The target is a Clostridium protein containing a CDI immunity protein domain, and the sequence used here may cover only one domain.

Target sequence: MDRRLTEKDLLKQEHFPAIAFFNAIKNSEFVDTIDQISKEIGRGFDEVDCSFSNDLEPDEEPFEGVEFALGSQEVILDYKTYFYYLELASLKYVNEFPNDKQVIEKHLSLIIEKYNL

The binder is a 115-residue nanobody, starting from this sequence: QVQLVESGGALVQPGGSLRLSCAASGFTVSNYAMRWYRQAPGKEREWVAGMLALSGVTSYEDSVKGRFTISRDDARNTVYLQMNSLKPEDTAVYYCNVNIDEEYWGQGTQVTVSS

Modelled complex:
């Protein structure tokens, strides 16, 4: 399977968990996953995870932004940087599955509005 | 042939402003995410700003937020970095960059912020 994003798409090396997350989403689950994270519902696949502040346990420190994890490697991205990788991954998906273009663009538009991007 | 040419770097005093340009050829800037990086002497190259093709959403490194603005002029096929409130730590060679089928870099333009 070709990966949606490569290390050439990284802005900073510390962002690698975000690329790992978007690459781990199977094509059959992509639209549903984007829908879920657009509602701030966290999602995980094996060693990768995307988390929002409302996913935290009571004893965890709150954060602003979106957290991505790959095993023990973690990064918190501000919403604009989160959206940077989200749009890149979404465009790769839509290029391969153009019938899903409208639903993906709807979710992207909702995220833009939600965070005032 | 994909080519990126940066210009506009200069010596400025702290608090000053500069606008860098990245003239692109061999591709259309509005079709790809465009990025600015910088490299200070003895340091690794670091990301500064990015601009998405589809949405136009911009993202910035924390140290430059509120001071730097990435933009583009599609008619001139050129990307800009407006730098305000410059500090000595902004001293670096600034590069524009794009990932198409592979990563492309310009040769860079030197910005020096010094009293």
């Amino acid at each position: 399977m070709d990966r949606r994003l490569t290390e050439k798409d990284l802005l900073k090396q510390e962002h690698f968990p975000a690329i790992a997350f978007f690459n781990a989403i199977k094509n059959s689950e992509f639209v549903d996953t984007i829908d879920q994270i657009s509602k701030e519902i966290g999602r995980g696949f094996d060693e990768v995870d995307c988390s929002f502040s409302n996913d935290l346990e009571p004893d965890e420190e709150p954060f602003e932004g979106v957290e991505f994890a790959l095993g023990s490697q973690e990064v918190i991205l501000d919403y604009k940087t989160y959206f940077y990788y989200l749009e890149l991954a979404s465009l790769k998906y839509v290029n391969e599955f153009p019938n899903d273009k409208q639903v993906i663009e709807k979710h992207l538009s909702l995220i833009i509005e939600k965070y005032n991007l | 042939q994909v080519q990126l040419v940066e210009s506009g770097g200069a010596l400025v005093q702290p608090g000053g402003s500069l606008r860098l340009s990245c003239a692109a050829s061999g591709f259309t800037v509005s079709n790809y995410a465009m990025r600015w990086y910088r490299q200070a002497p003895g340091k690794e190259r670091e990301w500064v700003a990015g601009m998405l093709a589809l949405s136009g959403v911009t993202s910035y490194e924390d140290s430059v937020k509120g001071r730097f603005t990435i933009s583009r002029d599609d008619a001139r096929n050129t990307v800009y970095l407006q730098m305000n409130s410059l500090k000595p730590e902004d001293t670096a060679v600034y590069y524009c960059n794009v990932n198409i089928d592979e990563e492309y870099w310009g040769q860079g333009t030197q910005v020096t912020v010094s009293s």

The target's site has two main parts: a stretch near the N terminus, including Lys8 to Lys12, and a largely helical surface from Asp78 to Leu91, with Leu117 nearby. Residues are numbered sequentially along each chain, rather than by an antibody scheme. All structures and binding outcomes here are computed predictions, not measurements.

## Design 1

Problem: Where does Leu52→Tyr stand in predicted binding relative to the starting design, the first running best?

Solution: Far behind. Binder Leu52, in the CDR2 loop, rests against target Phe83, Tyr84, Glu87 and Leu88. With tyrosine, the nanobody cannot be placed reliably, which suggests too little room for an aromatic ring.

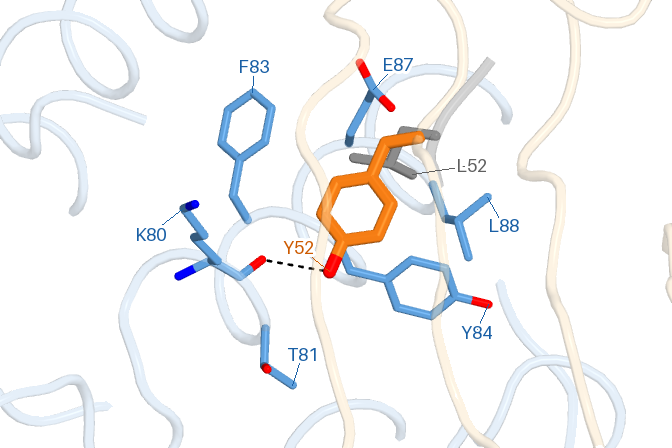
Leu52→Tyr, with the old side chain gray, the new one orange, and target residues including Phe83, Tyr84, Glu87 and Leu88 blue. Each close-up shows one of several predicted models, with close polar atoms joined by dashes; the description keeps to bonds found in a majority of the models.

## Design 2

Problem: Is the nanobody expected to bind better or worse after Asn99→Phe?

Solution: Much worse. Binder Asn99, in CDR3, touches target Lys8 and hydrogen-bonds to Asp9. Phenylalanine yields no dependable model of the complex, perhaps because it brings bulk to a polar spot and cannot supply that bond.

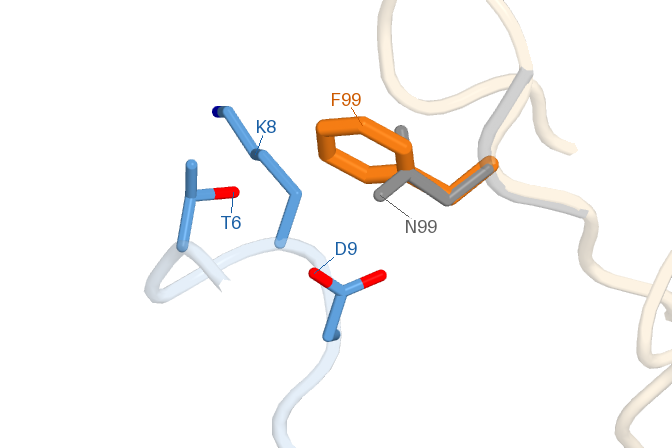
Asn99→Phe, overlaid on the earlier pose, beside target Thr6, Lys8 and Asp9.

## Design 3

Problem: Is the nanobody predicted to be a worse binder than the running best after Leu52→Ile?

Solution: Yes, it is. Isoleucine keeps contact with target Phe83, Tyr84 and Glu87 but loses Leu88. Binder Ser59 gains packing against target Thr81, while binder Leu54 loses its packing and backbone hydrogen bond with target Glu87. Branching nearer the backbone may disturb how CDR2 sits.

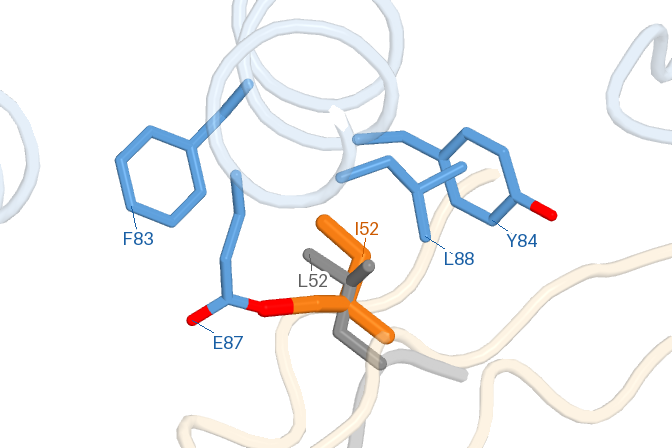
Leu52→Ile among target Phe83, Tyr84, Glu87 and Leu88.

## Design 4

Problem: Would you keep the Asn31→Asp variant or drop it?

Solution: Keep it; predicted binding improves, and it becomes the running best. The substitution adds a negative charge to the binder's CDR1 with little change in size. Neither side chain touches the target consistently, so the contacts do not explain the gain.

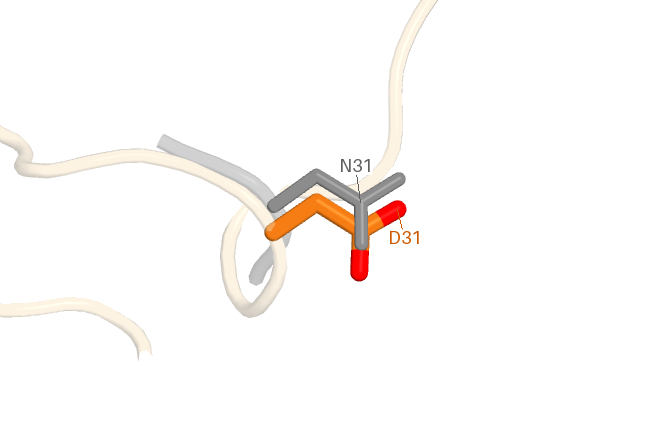
Asn31→Asp, with no target residue near enough to show.

## Design 5

Problem: Where does Ser55→Lys stand against the running best in modelled binding?

Solution: Far behind. Binder Ser55, in CDR2, lies against target Phe83 and hydrogen-bonds to Glu87 through both backbone and side chain. Lysine leaves the binding arrangement uncertain. Although its charge complements glutamate, its long chain probably cannot reproduce serine's compact pair of bonds.

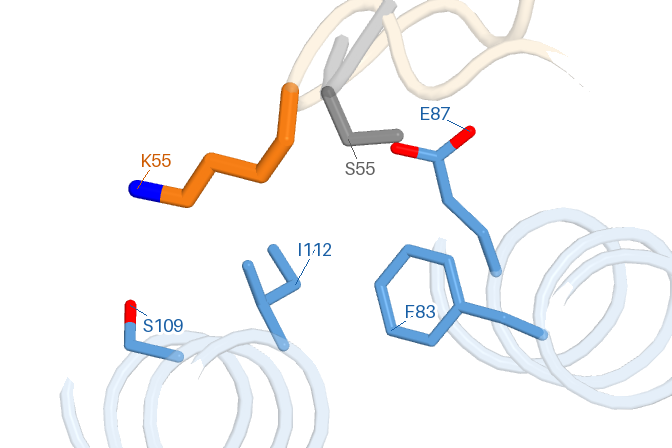
Ser55→Lys near target Phe83, Glu87, Ser109 and Ile112.

## Design 6

Problem: Would predicted binding be better or worse after Glu103→Pro?

Solution: Much worse. Both side chains at this CDR3 position touch target Lys8. Elsewhere, binder Ala33 loses contact with target Tyr84, and binder Ser59 loses its hydrogen bond to target Thr81. Proline removes a charge and constrains the backbone, which may unsettle the wider interface.

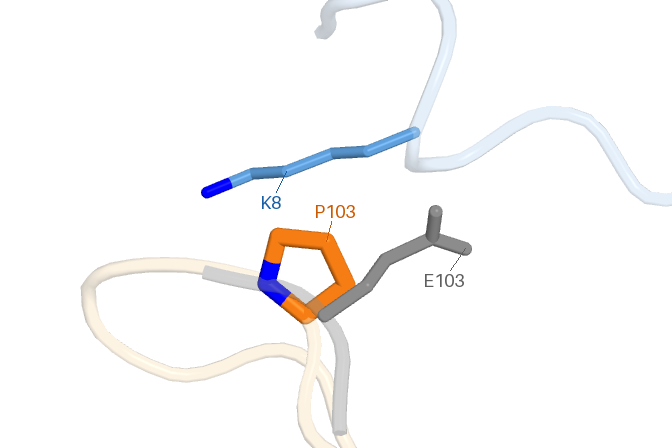
Glu103→Pro beside target Lys8.

## Design 7

Problem: Is computed binding weaker after Ser55→Leu than in the running best?

Solution: Yes, far weaker. Leucine might seem a good neighbour for target Phe83, but it lacks the hydroxyl that binder Ser55 offers target Glu87, and no convincing pose emerges. As with lysine, extra bulk and a missing hydrogen bond are plausible causes.

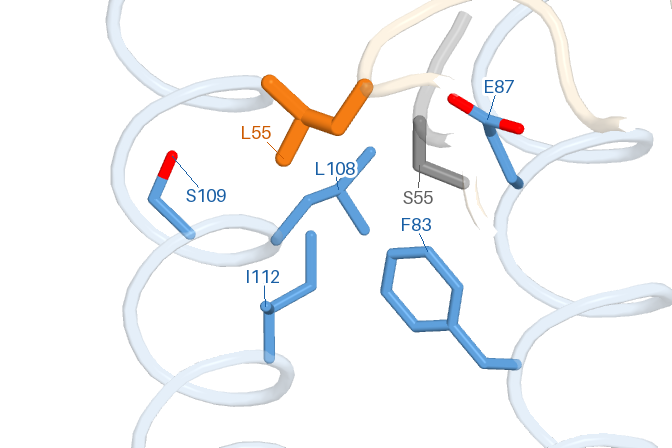
Leu55 from Ser55→Leu near target Phe83, Glu87, Leu108 and Ile112.

## Design 8

Problem: Should the Leu52→Ala variant be kept or dropped?

Solution: Keep it; predicted binding improves greatly, and the running best now carries Asn31→Asp + Leu52→Ala. Where leucine presses against target Phe83, Tyr84, Glu87 and Leu88, alanine only grazes Tyr84 and Glu87. However, binder Ala53 gains a backbone hydrogen bond to target Glu87, and binder Asp62 no longer sits close to the similarly charged target Asp78. A small side chain probably lets CDR2 settle better against the helix, which also fits the tyrosine and isoleucine results.

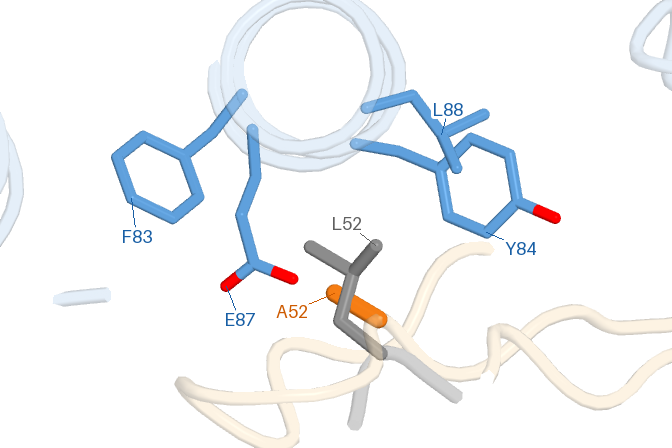
Leu52→Ala facing target Phe83, Tyr84, Glu87 and Leu88.

## Design 9

Problem: How does Ser55→Phe compare with the running best in predicted binding?

Solution: It falls far behind. The nanobody adopts a different pose, with phenylalanine against target residues including Leu91, Val94, Ile104 and Leu108. The backbone bond to target Glu87 survives, but the side-chain bond and the Phe83 contact disappear. The new hydrophobic packing apparently cannot replace the original fit.

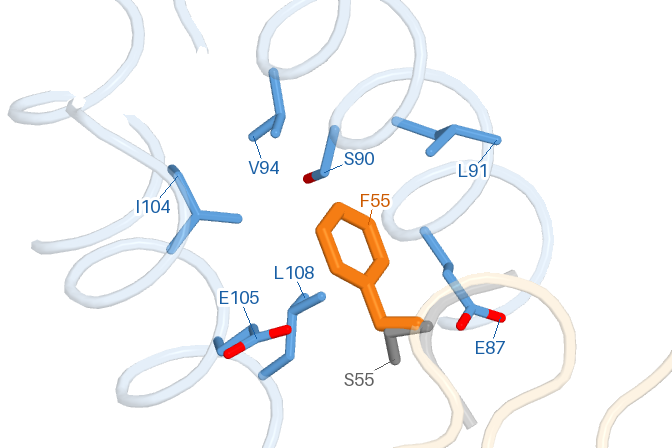
Ser55→Phe, with the old binder overlaid on the new pose, near target Glu87, Leu91, Val94, Ile104 and Leu108.

## Design 10

Problem: Does modelled binding get better or worse with Ser59→Gly?

Solution: Much worse. Binder Ser59, in CDR2, touches and hydrogen-bonds to target Thr81. With glycine, the complex has no well-defined arrangement. Losing the hydroxyl and loosening the backbone could both contribute.

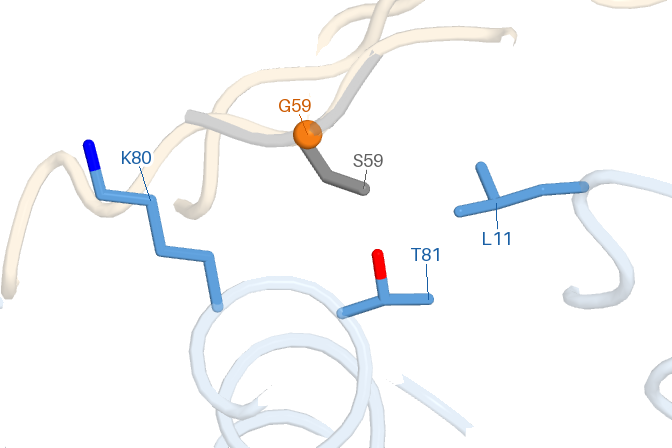
Ser59→Gly, overlaid on the earlier pose, near target Leu11, Lys80 and Thr81.

## Design 11

Problem: Is the Leu54→Glu variant expected to bind worse than the running best?

Solution: Yes, much worse. Binder Leu54, in CDR2, meets target Leu91 and bonds through its backbone to Glu87. Glutamate holds no lasting contact, and the pose shifts. CDR1 gains contacts with target Glu7 and Lys8, but losses include binder Ala33's packing against target Tyr84. A charged group probably suits the hydrophobic target Leu91 poorly.

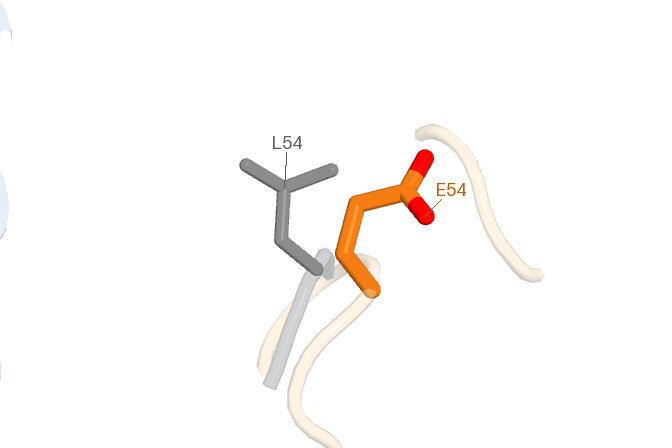
Leu54→Glu, with the old binder overlaid on the new pose and no target residue close enough to show.

## Design 12

Problem: Would you keep or drop Leu54→Lys?

Solution: Drop it; predicted binding suffers badly. Lysine also loses the contacts with target Glu87 and Leu91. The pose shifts, and binder Arg35 trades its bond to the backbone of target Lys8 for bonds to Glu7 and Leu10. Since both charges fare poorly, lost hydrophobic packing is a likelier explanation than repulsion alone.

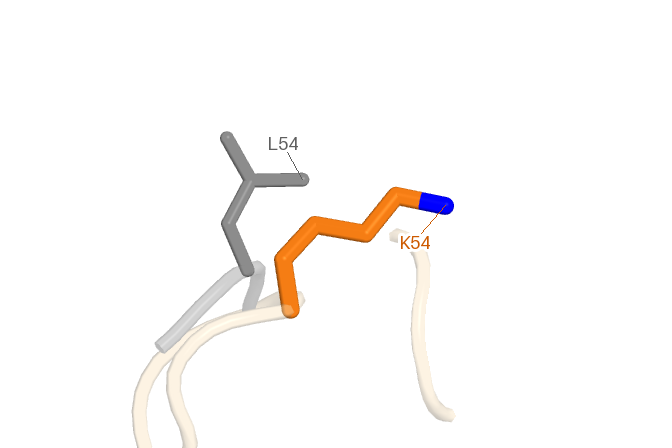
Leu54→Lys, with the old binder overlaid on the new pose and no target residue within drawing range.

## Design 13

Problem: Where does Glu103→Asp place in computed binding relative to the running best?

Solution: Far behind. Aspartate shortens this CDR3 side chain by one carbon while keeping its charge and its contact with target Lys8. Binder Arg35 also gains contact with target Tyr84. Nothing in these contacts accounts for so large a decline.

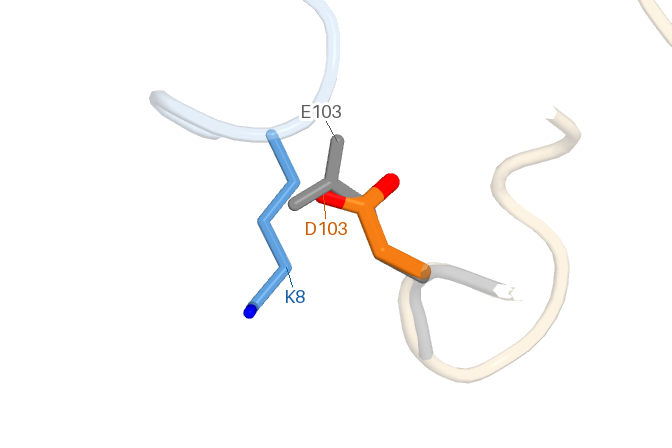
Glu103→Asp next to target Lys8.

## Design 14

Problem: Is binding predicted to be better or worse after Arg35→Lys?

Solution: Worse. Binder Arg35, in CDR1, hydrogen-bonds to the backbone of target Lys8 and Asp9 and lies against Leu11. Lysine keeps the Lys8 and Leu11 contacts and adds target Tyr84, but loses the Asp9 bond. Arginine's broad guanidinium group seems better suited to bridging neighbouring backbone oxygens.

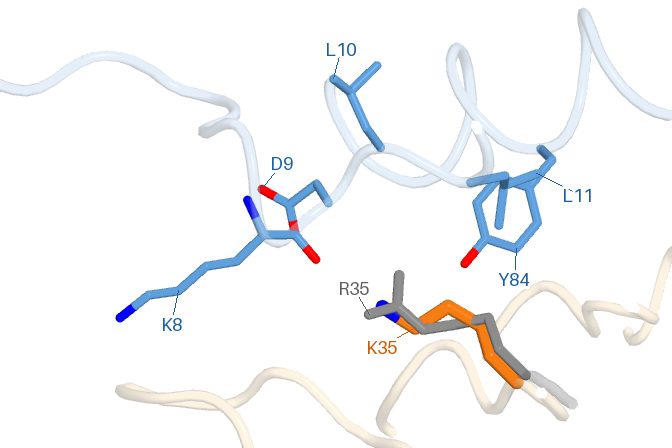
Arg35→Lys beside target Lys8, Asp9, Leu10, Leu11 and Tyr84.

## Design 15

Problem: Is the nanobody a worse binder than the running best when modelled with Ala53→Pro?

Solution: No, predicted binding is about the same, and the running best keeps alanine. Proline has no amide hydrogen, and this CDR2 position trades its backbone bond to target Glu87 for packing against Glu87, Leu88 and Leu91. Binder Ala33 and Ala52 also gain packing, while binder Ser55 loses touch with target Phe83. The gains and losses appear to cancel.

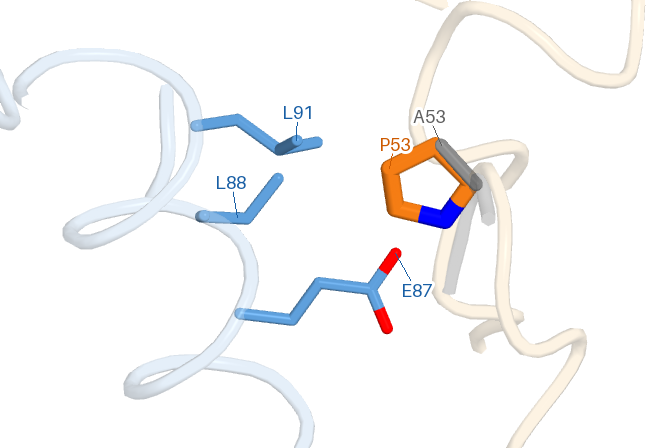
Ala53→Pro facing target Glu87, Leu88 and Leu91.

## Design 16

Problem: Is Val57→Trp a substitution to keep or to drop?

Solution: Drop it; expected binding falls sharply. Binder Val57, in CDR2, nestles against target Lys80, Phe83 and Leu117. Tryptophan gives no trustworthy placement, probably because its double ring is too large for that space.

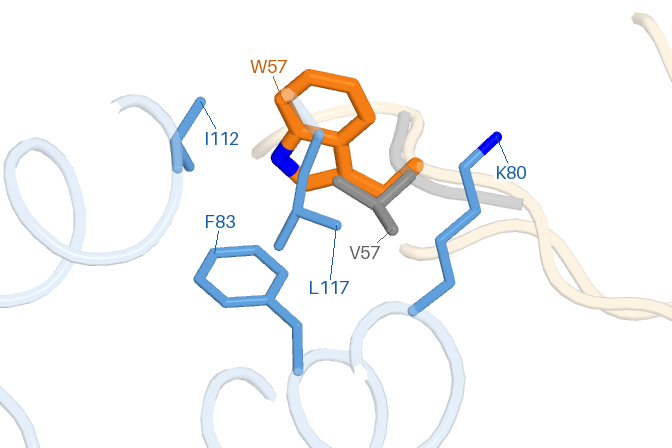
Val57→Trp among target Lys80, Phe83, Ile112 and Leu117.

## Design 17

Problem: Where does Val57→Asn stand against the running best in predicted binding?

Solution: Far behind. Asparagine keeps contact with target Phe83 but loses Lys80 and Leu117, and binder Ser55 also parts from target Phe83. Together with the tryptophan result, this suggests a need for both modest size and nonpolar character.

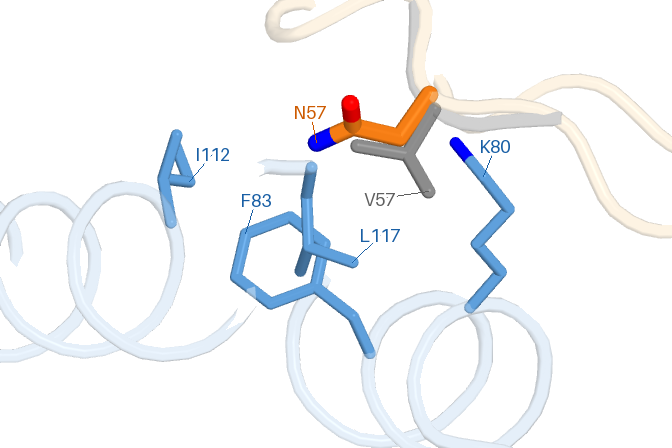
Val57→Asn near target Lys80, Phe83, Ile112 and Leu117.

## Design 18

Problem: Would the modelled nanobody bind better or worse after Gly50→Glu?

Solution: Worse. Binder Gly50, in CDR2, only brushes target Tyr84, whereas glutamate rests against Leu11 and Tyr84. Binder Arg35 gains packing and a hydrogen bond with target Tyr84. Binder Ser59 picks up target Lys80 but loses its bond to Thr81. That loss, or the cost of burying a charge, may outweigh the added contacts.

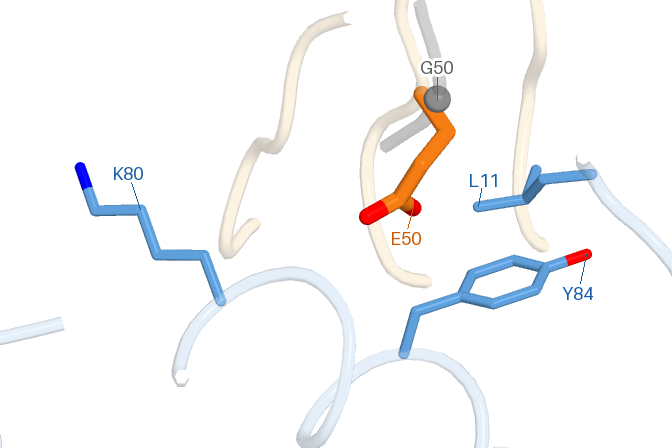
Gly50→Glu beside target Leu11, Lys80 and Tyr84.

## The overall best and what the target favors

The best design is Asn31→Asp + Leu52→Ala. It is predicted to bind far better than the start, and its interface is modelled with confidence.

Final sequence: QVQLVESGGALVQPGGSLRLSCAASGFTVSDYAMRWYRQAPGKEREWVAGMAALSGVTSYEDSVKGRFTISRDDARNTVYLQMNSLKPEDTAVYYCNVNIDEEYWGQGTQVTVSS

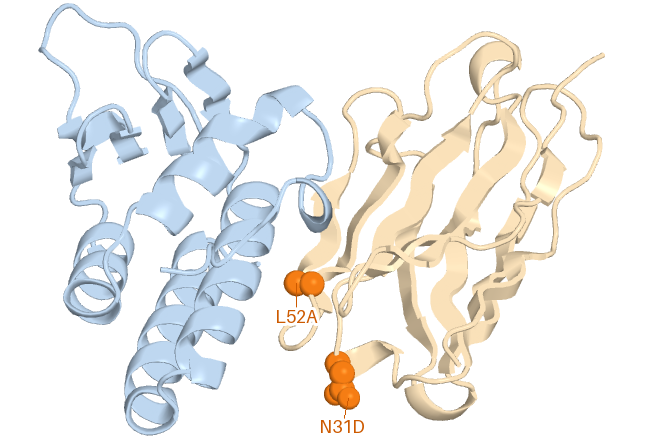
The whole final complex, with the target pale blue, the binder pale orange, and the side chains from Asn31→Asp + Leu52→Ala as orange spheres.

The predictions favor a CDR2 that fits closely around target Glu87, bonding through the backbones of binder residues 53 to 55 and the hydroxyl of Ser55. They prefer a small alanine at binder position 52, hydrophobic leucine at 54, compact nonpolar valine at 57, and serine at 59 to bond with target Thr81. Binder position 53 accepts alanine or proline.

Along the target's N-terminal stretch, the predictions favor binder Arg35 for bonds to the target backbone and binder Asn99 for its bond to target Asp9. Binder Glu103 and Asp31 are also preferred, for reasons the contacts leave unclear. The framework adds contacts that no substitution tests: binder Tyr37 and Trp47 meet target residues 10 to 12, and binder Glu61 and Lys65 form salt bridges with target Lys12 and Asp78, respectively.

The predictions argue against bulk at binder positions 52, 55, 57 and 99, either charge at 54, and glutamate at 50. Across these designs, they generally favor preserving the hydrogen bonds and the pose over adding more contact.